# Mutational analysis of a minibinder against a Limnoglobus roseus endonuclease

The target was an endonuclease from Limnoglobus roseus, possibly a single domain of the protein.

Target sequence: MQIELQSGFKATVDEEDWETLGLAKYTWQAKKHNSGRYYVVANYRPPGARQQIGVKMHRLILNASPGSEVDHIDGNGLNNSRHNLRLATQAMNQQNTSARGGSSQYKGVSWSAAKGKWVVAFRCNGKAHFVGYFADEIVAAKAYNAAILPLAGEFARLNPV

Starting minibinder, 88 residues: MEILVYQQPNLEVEKLDDKFAKELALWIMMLVFGIKDPKEIEILGHEIKEENGLKYISWFLKYNGKRYKVTIIVDKEGNMDIKLYEVN

The site on the target comprised strand residues including K31, Y44 and I53 to K56, helical R59 and L60, and loops spanning P46 to Q52 and N63 to S68. All structures were computed rather than measured, so every effect on binding is a prediction.

Each variant was built on the best design so far, called the working design, and compared with it. Residues below belong to the binder unless assigned to the target.

1. L11A and E12Q altered a loop where L11 packed against target I53 and E12 formed salt bridges with target K31 and K56. The variant was predicted to bind less avidly than the starting design. A11 only grazed the target, while Q12 lost the salt bridges but hydrogen-bonded to target G54 and K56. Reduced hydrophobic cover of target I53 may have contributed.

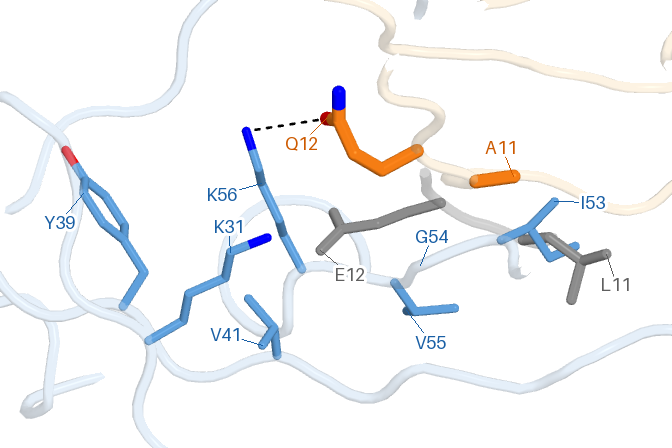
L11A and E12Q near target K31, I53 and K56, with old side chains gray, new ones orange and target residues blue. The close-ups each come from a single predicted structure, whose polar contacts are dashed; the discussion ignores those that don't recur across predictions.

2. E12K and D17Y replaced the salt-bridging glutamate and a loop residue that grazed target Q51. The variant was expected to associate far less readily than the working design. No reliable pose emerged, though a lysine facing target K31 and K56 would plausibly be repelled.

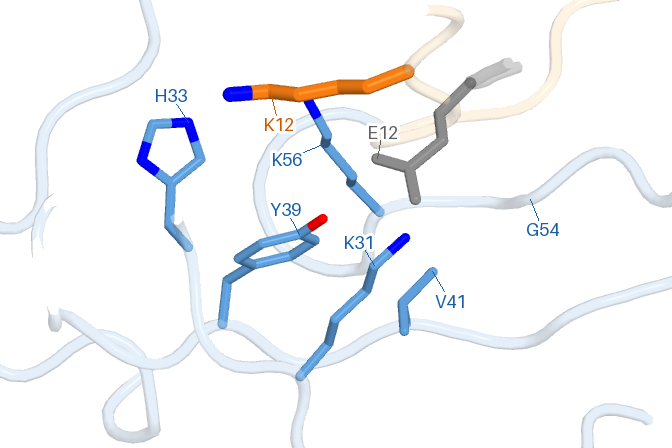
E12K overlaid on the earlier pose, near target K31 and K56.

3. E77R changed a loop residue skirting target H33 and K56, and M80D a strand residue skirting target I53 and P66. Together they sharply reduced predicted binding. The complex could not be modelled confidently; arginine near a target lysine, or aspartate in nonpolar surroundings, could have been costly.

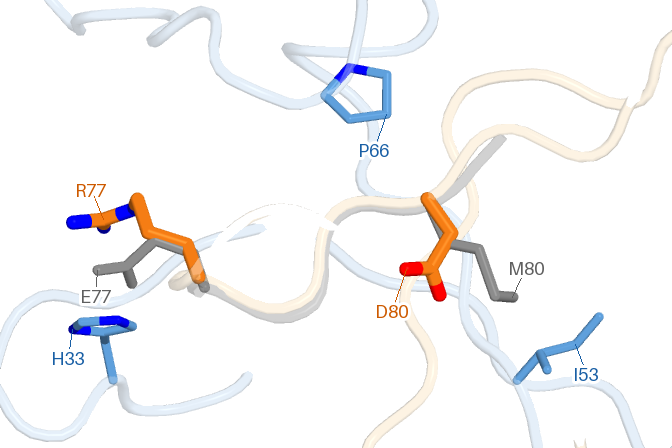
E77R and M80D overlaid on the earlier pose, near target H33, I53 and P66.

4. N10T replaced a loop asparagine hydrogen-bonded to target N63 and the A64 backbone, and E23G a helix residue resting on target A49. The computed verdict was a greatly impaired binder. T10 touched target R59, L60 and N63 without hydrogen bonds, G23 made no stable contact, and L24 left target I53. Lost polar bonds and a glycine-loosened helix were both plausible causes.

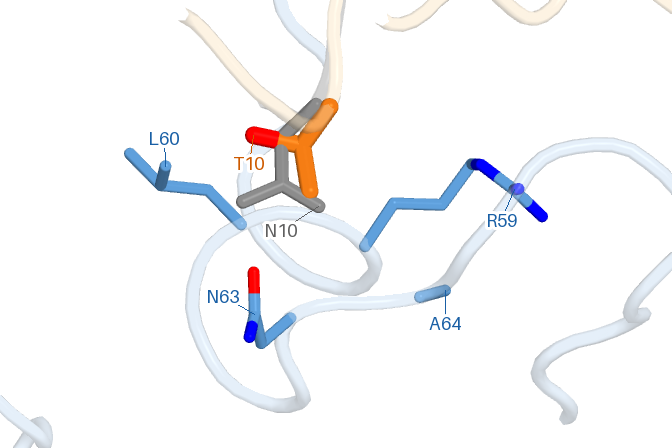
N10T near target R59, L60, N63 and A64.

5. E12S shortened the loop residue paired with target K31 and K56, and D17H changed the one beside target Q51. The pair strengthened modelled binding and was carried forward in the working design. S12 gave up the salt bridges but kept the backbone hydrogen bond to target G54 and added one from its side chain, while H17 remained peripheral. A short hydroxyl may suit this strand edge, although neither mutation was tested alone.

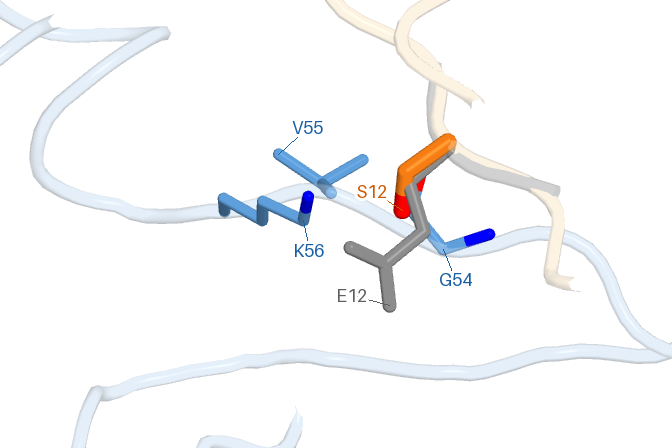
E12S beside target G54, V55 and K56.

6. Q8M and K83L replaced strand residues lacking stable target contacts. The prediction amounted to a large loss for binding. No dependable pose was obtained, and the contacts offered no explanation.

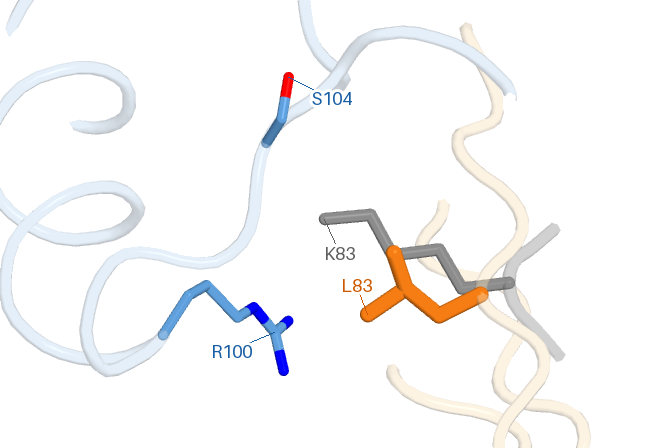
K83L overlaid on the earlier pose, near target R100 and S104.

7. F33H and G34T altered the helix end and the following loop, neither in steady contact with the target. The variant was predicted to bind far less avidly than the working design. Neither new residue engaged the target, but the pose shifted, and S12 lost its side-chain bond to target G54 and its contact with target K56. Disturbed packing or turn geometry within the binder might have been responsible.

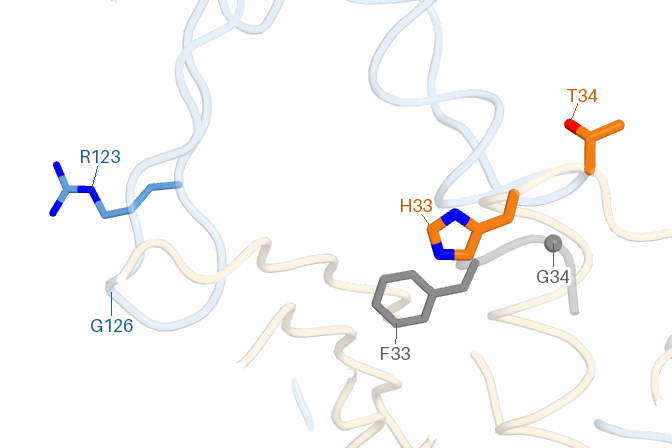
F33H and G34T with target R123 and G126.

8. S12Q replaced the serine bonded to target G54, and N79Y a strand asparagine hydrogen-bonded to target K56 and R59. The variant was expected to associate much less readily than the working design. In a shifted pose, Q12 kept only its backbone bond, and Y79 lay against both basic residues but lost the hydrogen bond to target R59. Both positions may favor compact side chains.

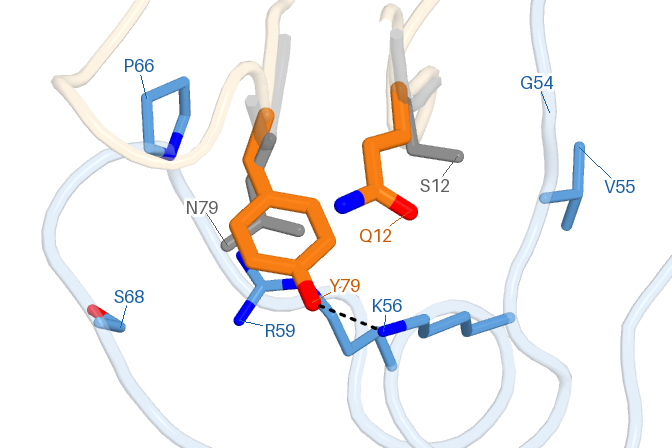
S12Q and N79Y near target G54, K56 and R59.

9. N10D and N79E replaced asparagines that hydrogen-bonded, respectively, to the target A64 backbone and to target K56 and R59. In this binder, they greatly reduced computed binding. No trustworthy pose resulted. Carboxylates cannot donate hydrogen bonds as amides do, which may have outweighed any attraction to the basic site.

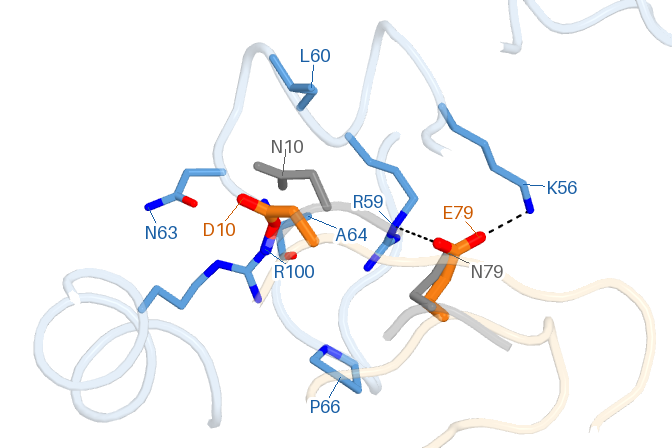
N10D and N79E with target K56, R59, N63 and A64.

10. L4T changed a strand residue without stable target contact, and E23L a helix residue then brushing target A49 and R50. The variant was computed to be a severely impaired binder. Its placement was uncertain, leaving weaker internal packing or lost charge complementarity with target R50 as conjectures.

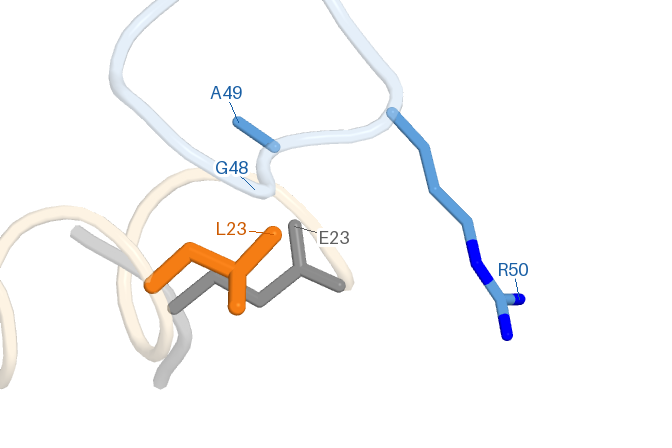
E23L overlaid on the earlier pose, near target G48, A49 and R50.

11. N10D altered the contact with target L60 and A64, and W27F shrank a helix residue lying against target Y44, P46, P47 and I53. The pair greatly weakened predicted binding. No reliable complex emerged. Either the lost amide or the smaller ring, covering less of this nonpolar patch, could have mattered.

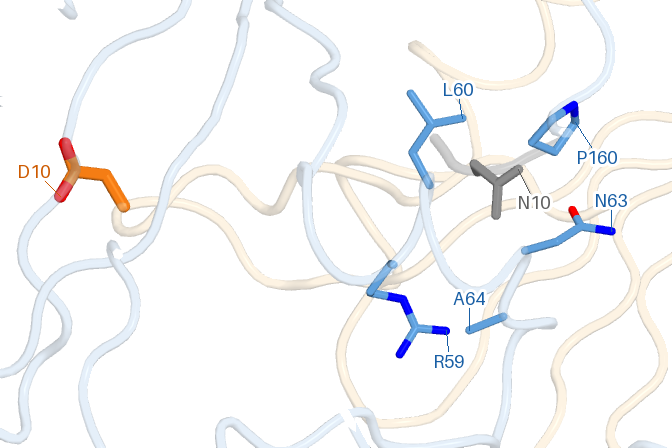
N10D overlaid on the earlier pose, near target L60, N63 and A64.

12. N79Q and D81E each added a methylene to a strand residue, the first bonded to target K56 and R59, the second resting on target P66. Modelling indicated a large loss for binding. The pose moved: Q79 bonded only to target R59 and S12 left target K56, although E81 still met target P66. With the functional groups unchanged, side-chain length probably mattered.

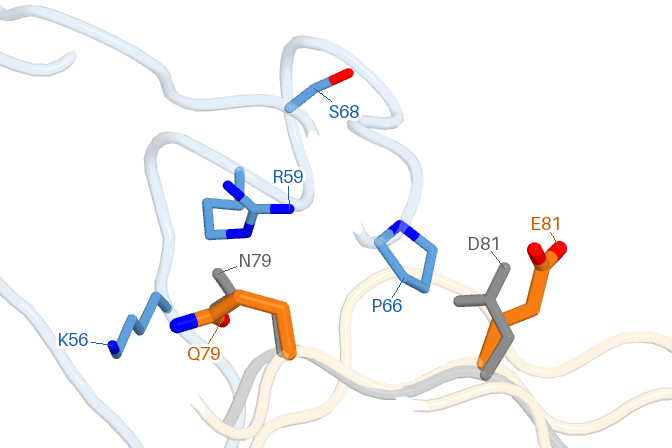
N79Q and D81E near target K56, R59 and P66.

13. H17D restored the original loop residue beside target Q51, and E51K reversed a strand charge with no stable target contact. The variant was predicted to bind more avidly and became the working design. D17 still only grazed the target and K51 made no steady contact, but F20 and E23 now packed against target A49, and L24 against target I53. The benefit may have come indirectly from a better-seated helix, and could not be assigned to either mutation.

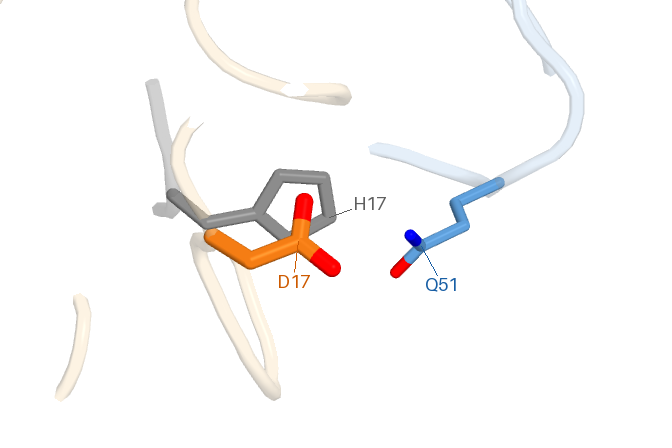
H17D beside target Q51.

14. P9T and N10M altered a loop where P9 brushed target N63 and N10 hydrogen-bonded to it. The variant was expected to associate less readily than the working design. T9 made no stable contact, and M10 lay against target L60 and N63 without the hydrogen bond. Packing apparently did not replace that bond, though losing proline's rigidity may also have contributed.

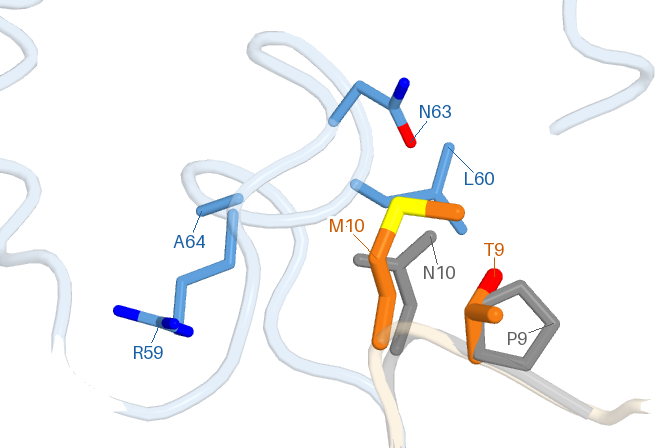
P9T and N10M near target L60, N63 and A64.

15. V13I enlarged a loop residue lacking steady contact, and F20P replaced a helix residue spanning target A49, Q51 and I53. Together they reduced modelled binding. I13 reached target Q51 and I53, but P20 retained only target Q51. The new packing probably failed to offset a missing ring and a proline in the helix.

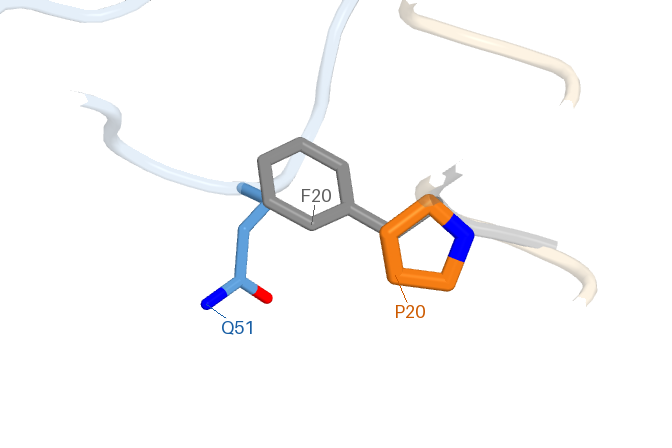
F20P beside target Q51.

16. E23K replaced a helix glutamate that touched target A49 and bonded to the target R50 backbone, and D81S shortened a strand residue on target P66. The predicted result was an impaired binder. K23 only skimmed the target loop and L11 left target I53, while S81 kept its contact. The lost hydrogen bond and a positive charge near target R50 were plausible causes.

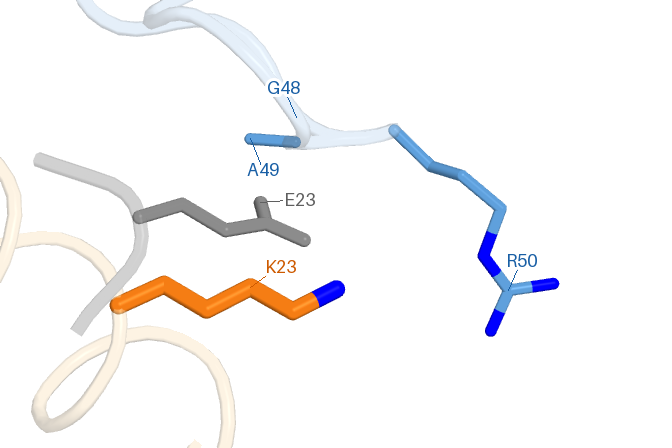
E23K near target G48, A49 and R50.

17. F20L removed the helix ring spanning target A49, Q51 and I53, and L54F enlarged a strand residue on target P66. The pair greatly weakened computed binding. The pose shifted, with L20 keeping only target Q51 and F54 covering target P66 and G67. Losing the ring probably hurt again, although added bulk at position 54 could also have displaced the binder.

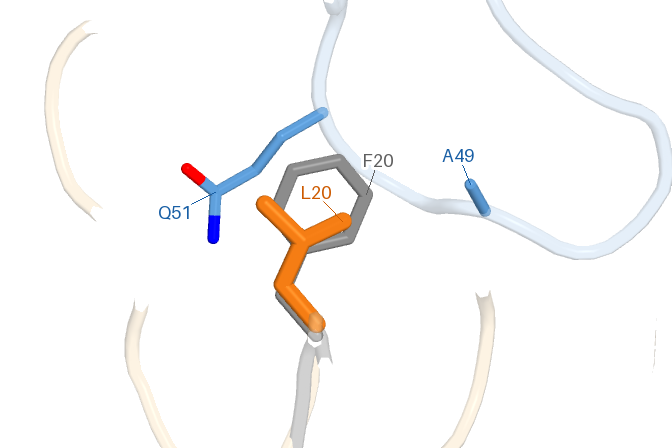
F20L near target A49 and Q51.

The best design was variant 13, which differed from the start by E12S and E51K. It was predicted to bind far better than the starting design, with a confidently modelled interface.

Final sequence: MEILVYQQPNLSVEKLDDKFAKELALWIMMLVFGIKDPKEIEILGHEIKEKNGLKYISWFLKYNGKRYKVTIIVDKEGNMDIKLYEVN

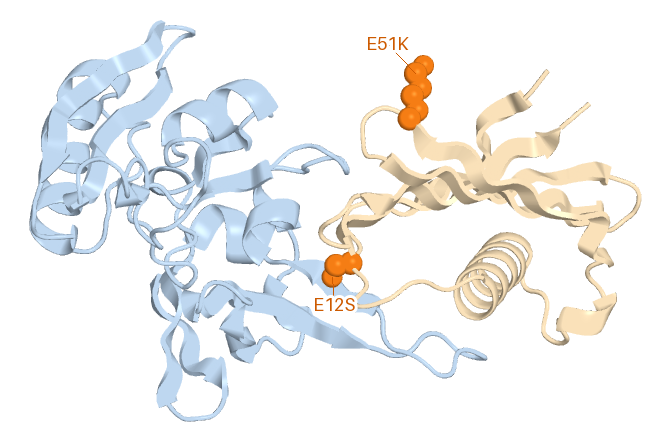
The final complex, with the target pale blue, the binder pale orange and side chains differing from the start as orange spheres.

Overall, the predictions favored hydrophobic cover of target I53 by L11, F20, L24 and W27, with large aromatics at positions 20 and 27 also reaching the adjacent target loop. They favored a small hydroxyl at position 12 to bond with the target G54 backbone, while E14 supplied a salt bridge to target K31. Short amides were preferred at position 10, facing target N63, and position 79, facing target K56 and R59, as was glutamate at position 23 beside target R50. L54, I73, D75 and D81 completed the interface around target P66.

Because mutations came in pairs, these preferences remained inferences. The predictions argued against lysine at positions 12 and 23, replacing either asparagine, lengthening the residues at 79 and 81, and trimming the side chains over target I53. They also favored preserving nonpolar residues with little direct contact, such as L4, F33 and M80, which may support the binder's fold.